A binder at this site had to cover hydrophobic strand residues while accommodating the charged side chains of neighbouring helices and loops, which are costly to bury without a partner. The target was phosphoserine phosphatase from Thermoprotei, and the binder was a nanobody. All structures and binding effects described here were predicted by computer, not measured.

Target sequence: MPSGLVVFDCDGVLTENHSSWQVLHEYFGSRDNKYFADLYRRGLISYLDWMKIDIALMIHSWGKPITRVNVEDALSRVKVKPEARRVVEALNEMGYIVAVVSSGIDVLVERVCREVGVDLCFYNKLRFEDGELVPGGEALVPLREKPRVIRSIAENLSIRISDTYYVGDSEWDIDVFRSVGHSIAVEPCGEACRHAEQVVSSLREIPDALRRIHGVGNQFSAGK

Starting nanobody: EVQLVESGGGLVQPGGSLRLSCAASGFTISDEKMSWVRQAPGKGLEWIGRISKKGGIIYNPSLKSLVTISRDNSKNTLYLQMNSLRAEDTATYYCARRWFLFGGRLSSGSDYWGQGTTVTVSS

The predicted pose of the binder on its target:
Amino acid sequence: MPSGLVVFDCDGVLTENHSSWQVLHEYFGSRDNKYFADLYRRGLISYLDWMKIDIALMIHSWGKPITRVNVEDALSRVKVKPEARRVVEALNEMGYIVAVVSSGIDVLVERVCREVGVDLCFYNKLRFEDGELVPGGEALVPLREKPRVIRSIAENLSIRISDTYYVGDSEWDIDVFRSVGHSIAVEPCGEACRHAEQVVSSLREIPDALRRIHGVGNQFSAGK
Amino acid sequence: EVQLVESGGGLVQPGGSLRLSCAASGFTISDEKMSWVRQAPGKGLEWIGRISKKGGIIYNPSLKSLVTISRDNSKNTLYLQMNSLRAEDTATYYCARRWFLFGGRLSSGSDYWGQGTTVTVSS
């Protein structure tokens, strides 16, 4: 019987950069657009619409077709935190299923998942036509829909949401913190720090943070 | 290259038993966490259980009384023993290396999944 489900965000949690989309914009000479982030936050555009806009801005600024190799090269400088693999292994040996649920894109998130050795990996997908990046893709993990995606994962695994842990670092993670049984914020976490059950300064602390929950003996309380 | 081959499926009567095998090549199974999953006709993937690198085993709580996972490191082979089989256990059974995708779709690459072995439980 699994001890529970531990879900990690990718950017800023498993990686040293806080936004892989920002890394892409910087590489291609474009800027993210807070106007469109606000439209998404307000429910006026879909996450896929926002992805299309970001991709269009990148293509326009680059001035020529963007290839998969270009995207891989842009993201190759994103570093996985050196302790991440060992932490995931420790969680597995404690009986946890470990997942990544990220609103980032396949080119990065897939690489990170392989490198850290998680059990499950969920991410959004870019679309390439004739080798060229196009405004499009699949928004399988819309940023505001993470609670629903995580609940679906837990149900498929026959794990109660009350036995589900989420590890995040940003304001976008606050809704997820409220929807899972246990929440952990990894510094730097800004406003999110105030909304998580626990705050850690390093991934190395996560196994002990999970033991602290069990050590308190609150096994009779269903989720929060 | 890396390959996973499931075998041991077939037709079995309700109440019967089967042992499924997953022969691995191109990597050492004790260096990886390994899983069994199944897919019944018209349904999504269902996780059965996982064996960790150190040999710790966890099961899907709904299946824990029906299945036993083991591995033989000298044969580089993972096993799934199933007992007291029911019609609802009819499915294609897969072994998986390291991790499996959910919601994004199965990777069809041989590095992570076998082709599966079909178990049919019918009188």
């Amino acid at each position: 019987m699994p001890s529970g489900l531990v879900v990690f965000d990718c950017d800023g949690v498993l990686t040293e950069n806080h936004s892989s989309w920002q890394v892409l914009h910087e590489y291609f000479g474009s800027r993210d657009n807070k106007y469109f982030a606000d439209l998404y936050r307000r429910g006026l555009i879909s996450y896929l619409d926002w992805m299309k806009i970001d991709i269009a801005l990148m293509i326009h600024s680059w001035g020529k077709p963007i290839t998969r190799v270009n995207v891989e090269d842009a993201l190759s400088r994103v570093k996985v935190k050196p302790e991440a693999r060992r932490v995931v292994e420790a969680l597995n040996e404690m009986g946890y299923i470990v997942a990544v649920v990220s609103s980032g894109i396949d080119v990065l998130v897939e690489r990170v998942c392989r490198e850290v050795g998680v059990d499950l990996c969920f991410y959004n997908k870019l679309r390439f036509e004739d080798g060229e990046l196009v405004p499009g893709g699949e928004a399988l993990v819309p940023l505001r829909e993470k609670p629903r995606v995580i609940r679906s994962i837990a149900e498929n695994l026959s794990i109660r949401i009350s036995d589900t842990y989420y590890v995040g670092d940003s304001e976008w993670d606050i809704d997820v913190f409220r929807s899972v049984g246990h929440s952990i914020a990894v510094e730097p976490c800004g406003e999110a720090c105030r909304h998580a059950e626990q705050v850690v300064s390093s991934l190395r602390e996560i196994p002990d943070a999970l033991r602290r929950i069990h050590g308190v003996g609150n096994q009779f309380s269903a989720g929060k | 290259e890396v390959q996973l081959v499931e075998s041991g499926g077939g037709l079995v009567q309700p109440g019967g038993s089967l042992r499924l095998s997953c022969a691995a090549s191109g990597f050492t199974i004790s260096d990886e966490k390994m899983s069994w999953v199944r897919q019944a006709p018209g349904k999504g993937l269902e996780w059965i259980g996982r064996i960790s690198k150190k040999g710790g085993i966890i099961y899907n709580p709904s299946l824990k009384s029906l299945v036993t996972i083991s591995r033989d490191n000298s044969k580089n082979t993972l096993y799934l023993q199933m007992n007291s089989l029911r019609a609802e256990d009819t499915a294609t059974y897969y072994c998986a290396r390291r991790w499996f995708l959910f919601g994004g779709r199965l990777s069809s690459g041989s590095d992570y999944w076998g082709q599966g072995t079909t178990v049919t439980v019918s009188s």

Numbering runs sequentially along each chain, not by an antibody scheme. Edited residues belong to the binder, and those they touch to the target. Each trial was compared with the best design so far, called the template.

Trial 1 was Arg50Met/Gly103Tyr. Arg50 in CDR2 formed a salt bridge with target Asp119 and hydrogen-bonded to the Asn92 and Tyr96 backbones, while Gly103 in CDR3 grazed Phe122. Predicted affinity was lower, and no reliable complex emerged. Methionine cannot replace arginine's polar bonds, although the bulky tyrosine may also have contributed.

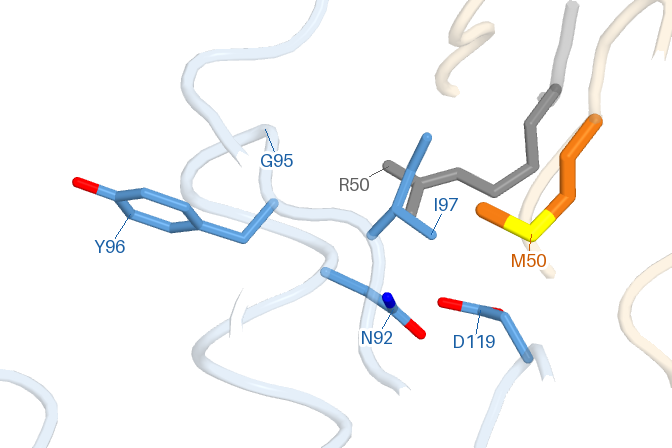
Arg50Met is shown with the old side chain gray, the new one orange and target residues, including Asn92, Tyr96 and Asp119, blue. These views use one predicted model apiece and draw its polar contacts as dashes; only those that persist from model to model count as bonds in the text.

Trial 2, Lys33Pro, replaced a CDR1 lysine that paired with target Asp119 and hydrogen-bonded to Asn92 and the Gly117 backbone. Predicted affinity was essentially unchanged. Proline only brushed those residues, suggesting that the lysine's bonds brought little net benefit.

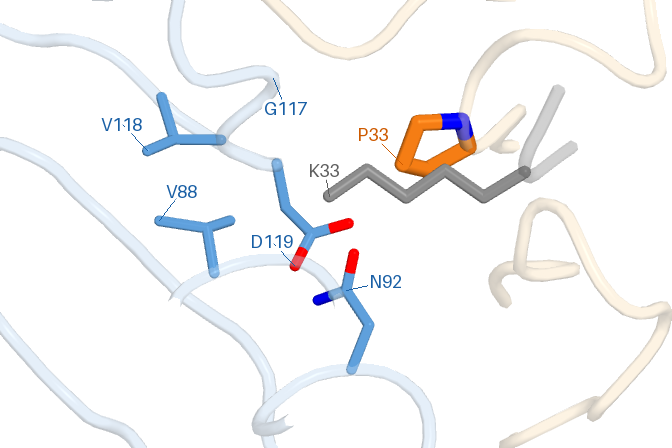
Lys33Pro appears beside target Asn92, Gly117 and Asp119.

Trial 3 made Trp99Lys/Phe102His/Gly103Ile in CDR3. Trp99 lay against target Arg114 and Asp119, Phe102 against Phe122, Ile153 and Asn156, and Gly103 just reached Phe122. The modelled interaction got weaker, with no dependable pose. Lost hydrophobic contact or restricted loop geometry could have been responsible.

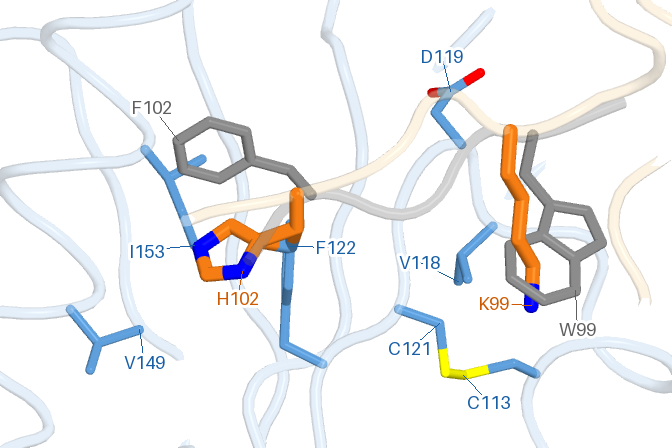
Trp99Lys/Phe102His is drawn with target Asp119, Phe122 and Ile153.

Trial 4, Lys33Leu/Gly103Met, changed the lysine paired with target Asp119 and the glycine near Phe122. The predicted effect was negative, and the binder could not be placed with confidence. Since losing the lysine had been tolerated, methionine seemed the likelier cause, though leucine was not tested alone.

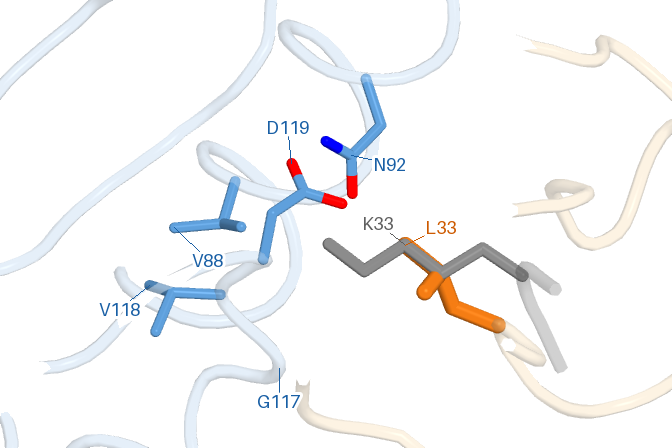
Lys33Leu is shown near target Asn92, Gly117 and Asp119.

Trial 5, Gly56Val, altered a CDR2 position with no consistent target contact. The edit was predicted to boost binding and entered the template. Valine rested against Glu93 on a target helix, probably adding packing surface that glycine lacked.

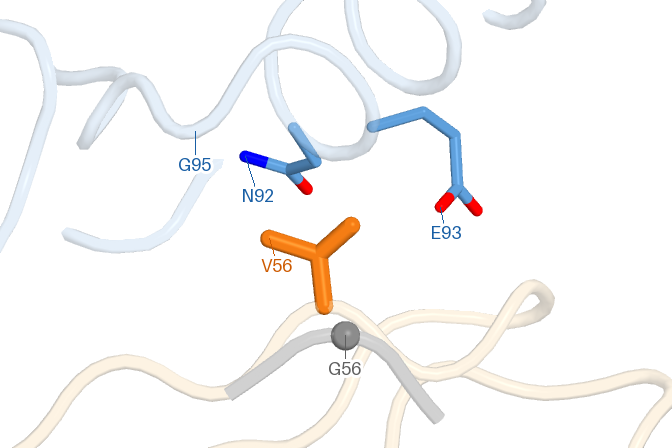
Gly56Val appears with target Asn92, Glu93 and Gly95.

Trial 6 was Arg50Lys/Gly103Arg. Arg50 engaged target Asn92, Tyr96 and Asp119, while Gly103 skimmed Cys121 and Phe122. Predicted affinity was far lower, and the pose was unresolved. Lysine keeps the charge but lacks arginine's spread of hydrogen-bond donors, which may have mattered, as may crowding at binder position 103.

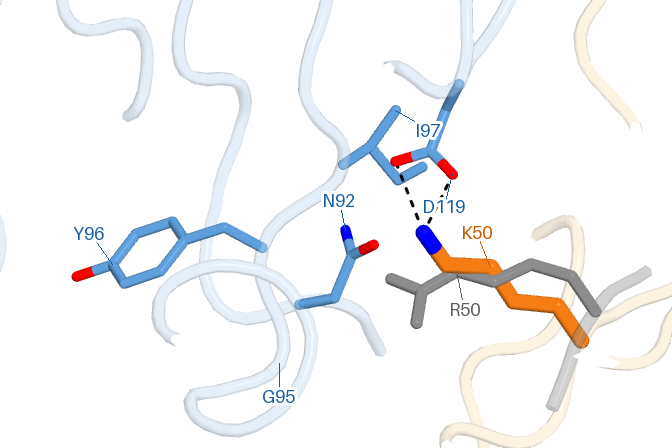
Arg50Lys is drawn beside target Asn92, Tyr96 and Asp119.

Trial 7 combined Lys53Gln/Val56His/Phe102Leu. Lys53 in CDR2 formed a salt bridge with target Glu89, it and Val56 contacted Glu93, and Phe102 now lay against Tyr123, Lys125 and Leu140. The combination was expected to reduce affinity. In a shifted pose, glutamine and histidine made no lasting contact, while leucine met Phe122 and Ile153. Despite new framework contacts, binder Arg50 and Ser52 lost hydrogen bonds, suggesting that CDR2 had loosened.

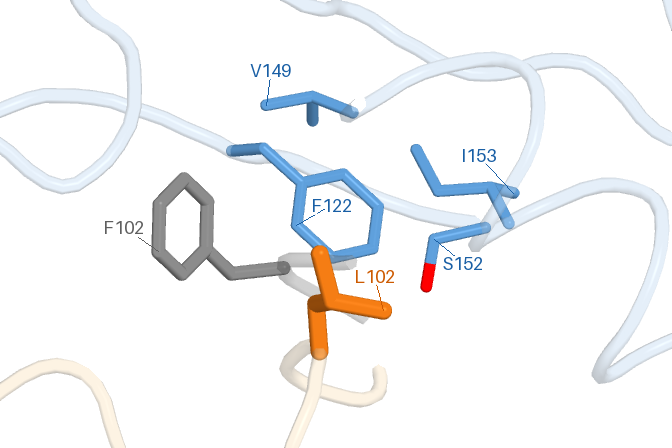
Phe102Leu is shown near target Phe122 and Ile153, with the old binder laid onto the new pose.

Trial 8, Ser52Ala/Lys53Gly, replaced the CDR2 side chains that hydrogen-bonded to target Glu93 and paired with Glu89, respectively. The predicted effect was strongly negative, and no trustworthy pose remained. Both glutamates presumably lost partners, although the edits' separate shares were unknown.

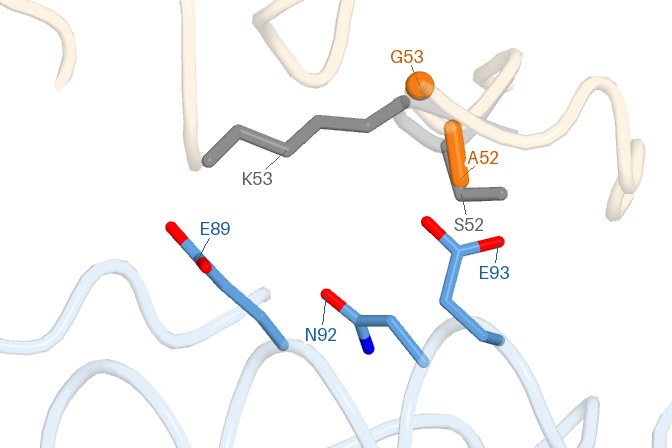
Ser52Ala/Lys53Gly is shown near target Glu89 and Glu93, with the variant laid onto the earlier pose.

Trial 9 was Trp99Gly/Phe102Tyr. By then Trp99 only grazed target Val118 and Asp119, while Phe102 contacted Tyr123, Lys125 and Leu140. The modelled interaction got stronger, and both edits were kept. Glycine retained the faint contacts, tyrosine settled against Phe122, and binder Trp47, Arg50 and Pro61 gained contacts. Shedding an underused bulky ring may have let the nanobody seat better.

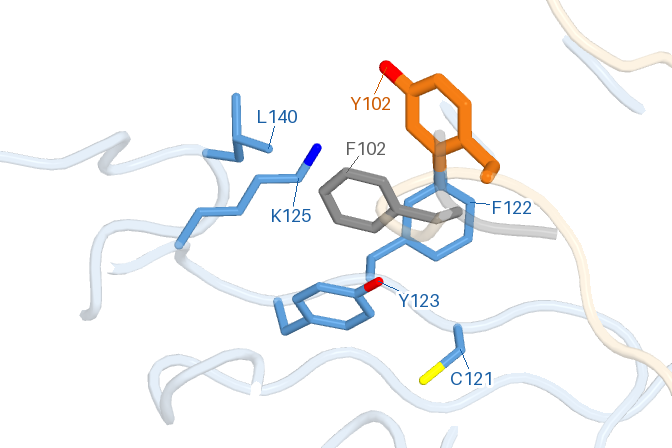
Phe102Tyr appears among target Phe122, Tyr123, Lys125 and Leu140.

Trial 10 made Arg98Tyr/Gly104Trp in CDR3. Arg98 sat near the like-charged target Arg85, and the Gly104 backbone hydrogen-bonded to Tyr123. The pair was predicted to diminish binding. Tyrosine scarcely reached Val118 and Asp119, while tryptophan lay against Phe122, Ile153 and Asn156. New packing and relief of repulsion apparently did not repay the lost backbone bond and altered loop.

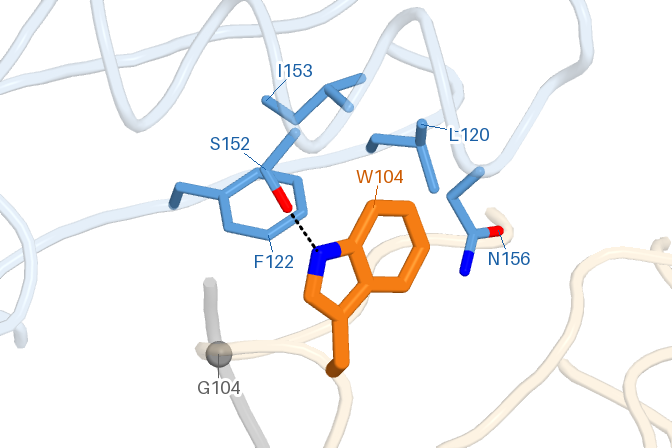
Gly104Trp is shown near target Phe122, Ile153 and Asn156, with the old binder laid onto the new pose.

Trial 11, Leu101Gln/Gly104Ala, changed CDR3 residues whose backbones bonded to target Cys121 and Tyr123, respectively. Predicted affinity was lower. Glutamine hydrogen-bonded to Arg114 and the Glu110 backbone, while alanine brushed Glu110 and Tyr123. Both original backbone bonds were gone, and the side-chain bonds were probably poor substitutes.

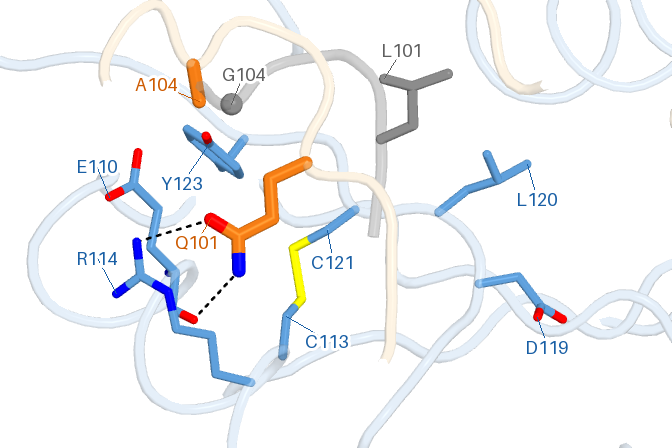
Leu101Gln/Gly104Ala is drawn with target Glu110, Arg114, Cys121 and Tyr123.

Trial 12 was Lys33Ser/Ser107Asp. Lys33 still bonded to target Gly117 and Asp119, and Ser107 in CDR3 lightly touched Arg114. The predicted effect was roughly neutral, so the template stayed. The new serine grazed Asn92 and Gly117 and the aspartate found no steady partner, again suggesting that the lysine was dispensable.

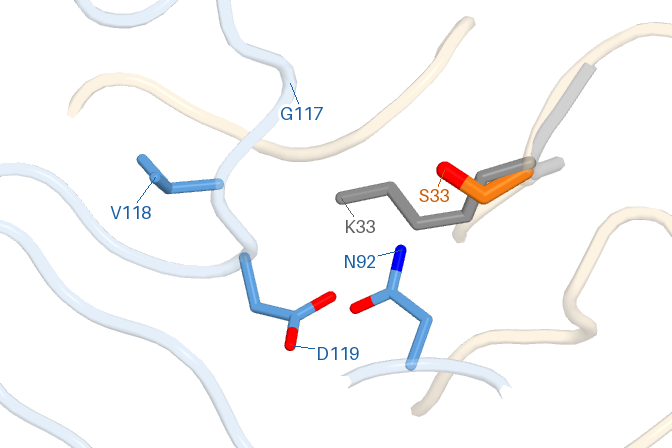
Lys33Ser appears beside target Asn92, Gly117 and Asp119.

Trial 13 combined Lys33Pro/Phe100Ile/Tyr102Phe. Lys33 held those same bonds, while in CDR3 Phe100 contacted target Cys113 and Arg114, and Tyr102 contacted Phe122. The set was expected to enhance affinity and became the template. Proline made only faint contacts, but Ile100 and Phe102 lay against Leu120 and Phe122 and paired backbone to backbone with Asp119 and Cys121. Binder Ser62 also reached Leu157. Isoleucine's preference for extended conformations may have encouraged this strand pairing, though its effect was not isolated.

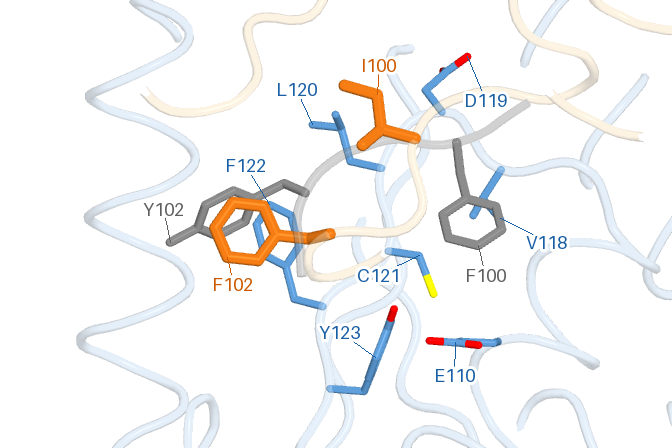
Phe100Ile/Tyr102Phe is shown along target Asp119, Leu120, Cys121 and Phe122.

Trial 14 was Leu101Phe/Gly103Ala. Leu101 nestled against target Glu110 and Cys121, and Gly103 skimmed Tyr123 and Lys125. The modelled interaction got much weaker. Phenylalanine hardly reached Cys121, alanine grazed Cys121, Lys125 and Leu140, and binder Ser52 lost contact with Asn92. The ring may have fitted poorly, or the loop may have needed glycine's flexibility; the contacts alone did not explain so large a drop.

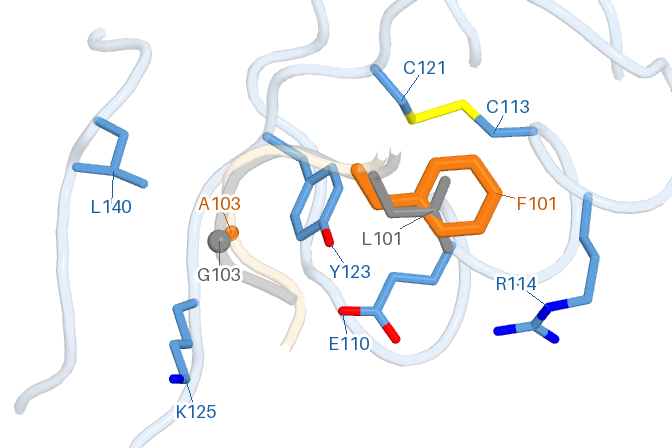
Leu101Phe/Gly103Ala appears with target Glu110, Cys121, Lys125 and Leu140.

Trial 15 made Lys53Val/Arg98Gly/Leu101Pro. Lys53 paired with target Glu89, Arg98 bonded to the Arg114 backbone and touched Gly117, and Leu101 contacted Glu110 and Cys121. These edits were predicted to diminish binding sharply. The binder adopted a different pose, with valine and glycine disengaged and proline just touching Phe122. Besides the lost polar bonds, proline's constrained backbone probably disturbed the strand pairing.

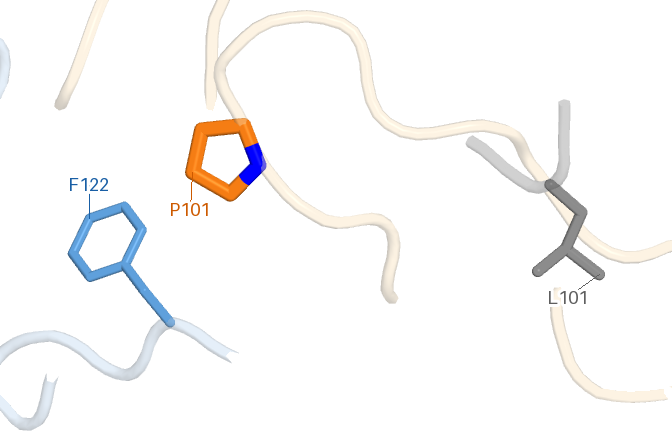
Leu101Pro is shown near target Phe122, with the old binder laid onto the new pose.

Trial 16 was Tyr59Trp/Phe102Tyr. Tyr59 in CDR2 brushed target Pro2, while Phe102 lay against Phe122 and shared a backbone bond with Cys121. Predicted affinity was higher, and both edits were retained. Tryptophan rested on Met1, and tyrosine kept the old contacts while adding Leu120 and a bond from its backbone to Tyr123. Binder Arg50 and Leu101 also gained packing. Broader contact likely helped, but neither edit could be credited alone.

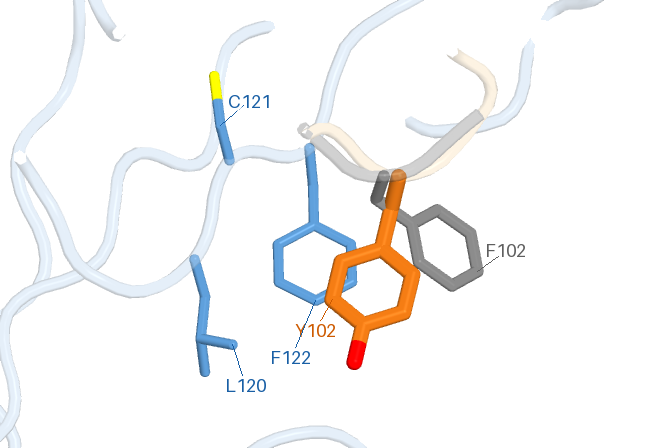
Phe102Tyr is drawn beside target Leu120, Cys121 and Phe122.

The best design overall carried Lys33Pro/Gly56Val/Tyr59Trp/Trp99Gly/Phe100Ile/Phe102Tyr. Its predicted affinity was far higher than that of the starting nanobody, and its interface was modelled with confidence.

Final sequence: EVQLVESGGGLVQPGGSLRLSCAASGFTISDEPMSWVRQAPGKGLEWIGRISKKGVIIWNPSLKSLVTISRDNSKNTLYLQMNSLRAEDTATYYCARRGILYGGRLSSGSDYWGQGTTVTVSS

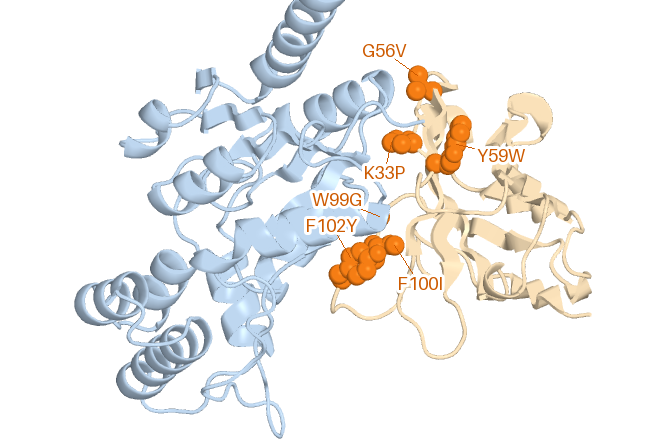
The whole final complex is shown with the target pale blue, the binder pale orange and side chains that differ from the start as orange spheres.

The predictions favored a CDR3 whose positions 99 to 102 ran along target Val118 to Phe122, held by backbone hydrogen bonds. The preferred combination was glycine at 99, isoleucine at 100 against target Leu120, leucine at 101 against Glu110 and Cys121, and an aromatic ring at 102 against Phe122.

In CDR2 they favored polar partners for the target's acids: Arg50 for Asp119, Ser52 for Glu93 and Lys53 for Glu89. Binder Val56 added packing against Glu93, while binder Trp47, Ile58, Trp59 and Pro61 covered the nonpolar patch around target Met1, Pro2 and Ile97. The salt bridge from binder position 33 appeared unnecessary.

The predictions argued against removing those polar CDR2 side chains, replacing binder Arg98 or Leu101, or adding side chains at binder Gly103 and Gly104. Each of these cautions came from combined edits, so the cost of any one change remained uncertain.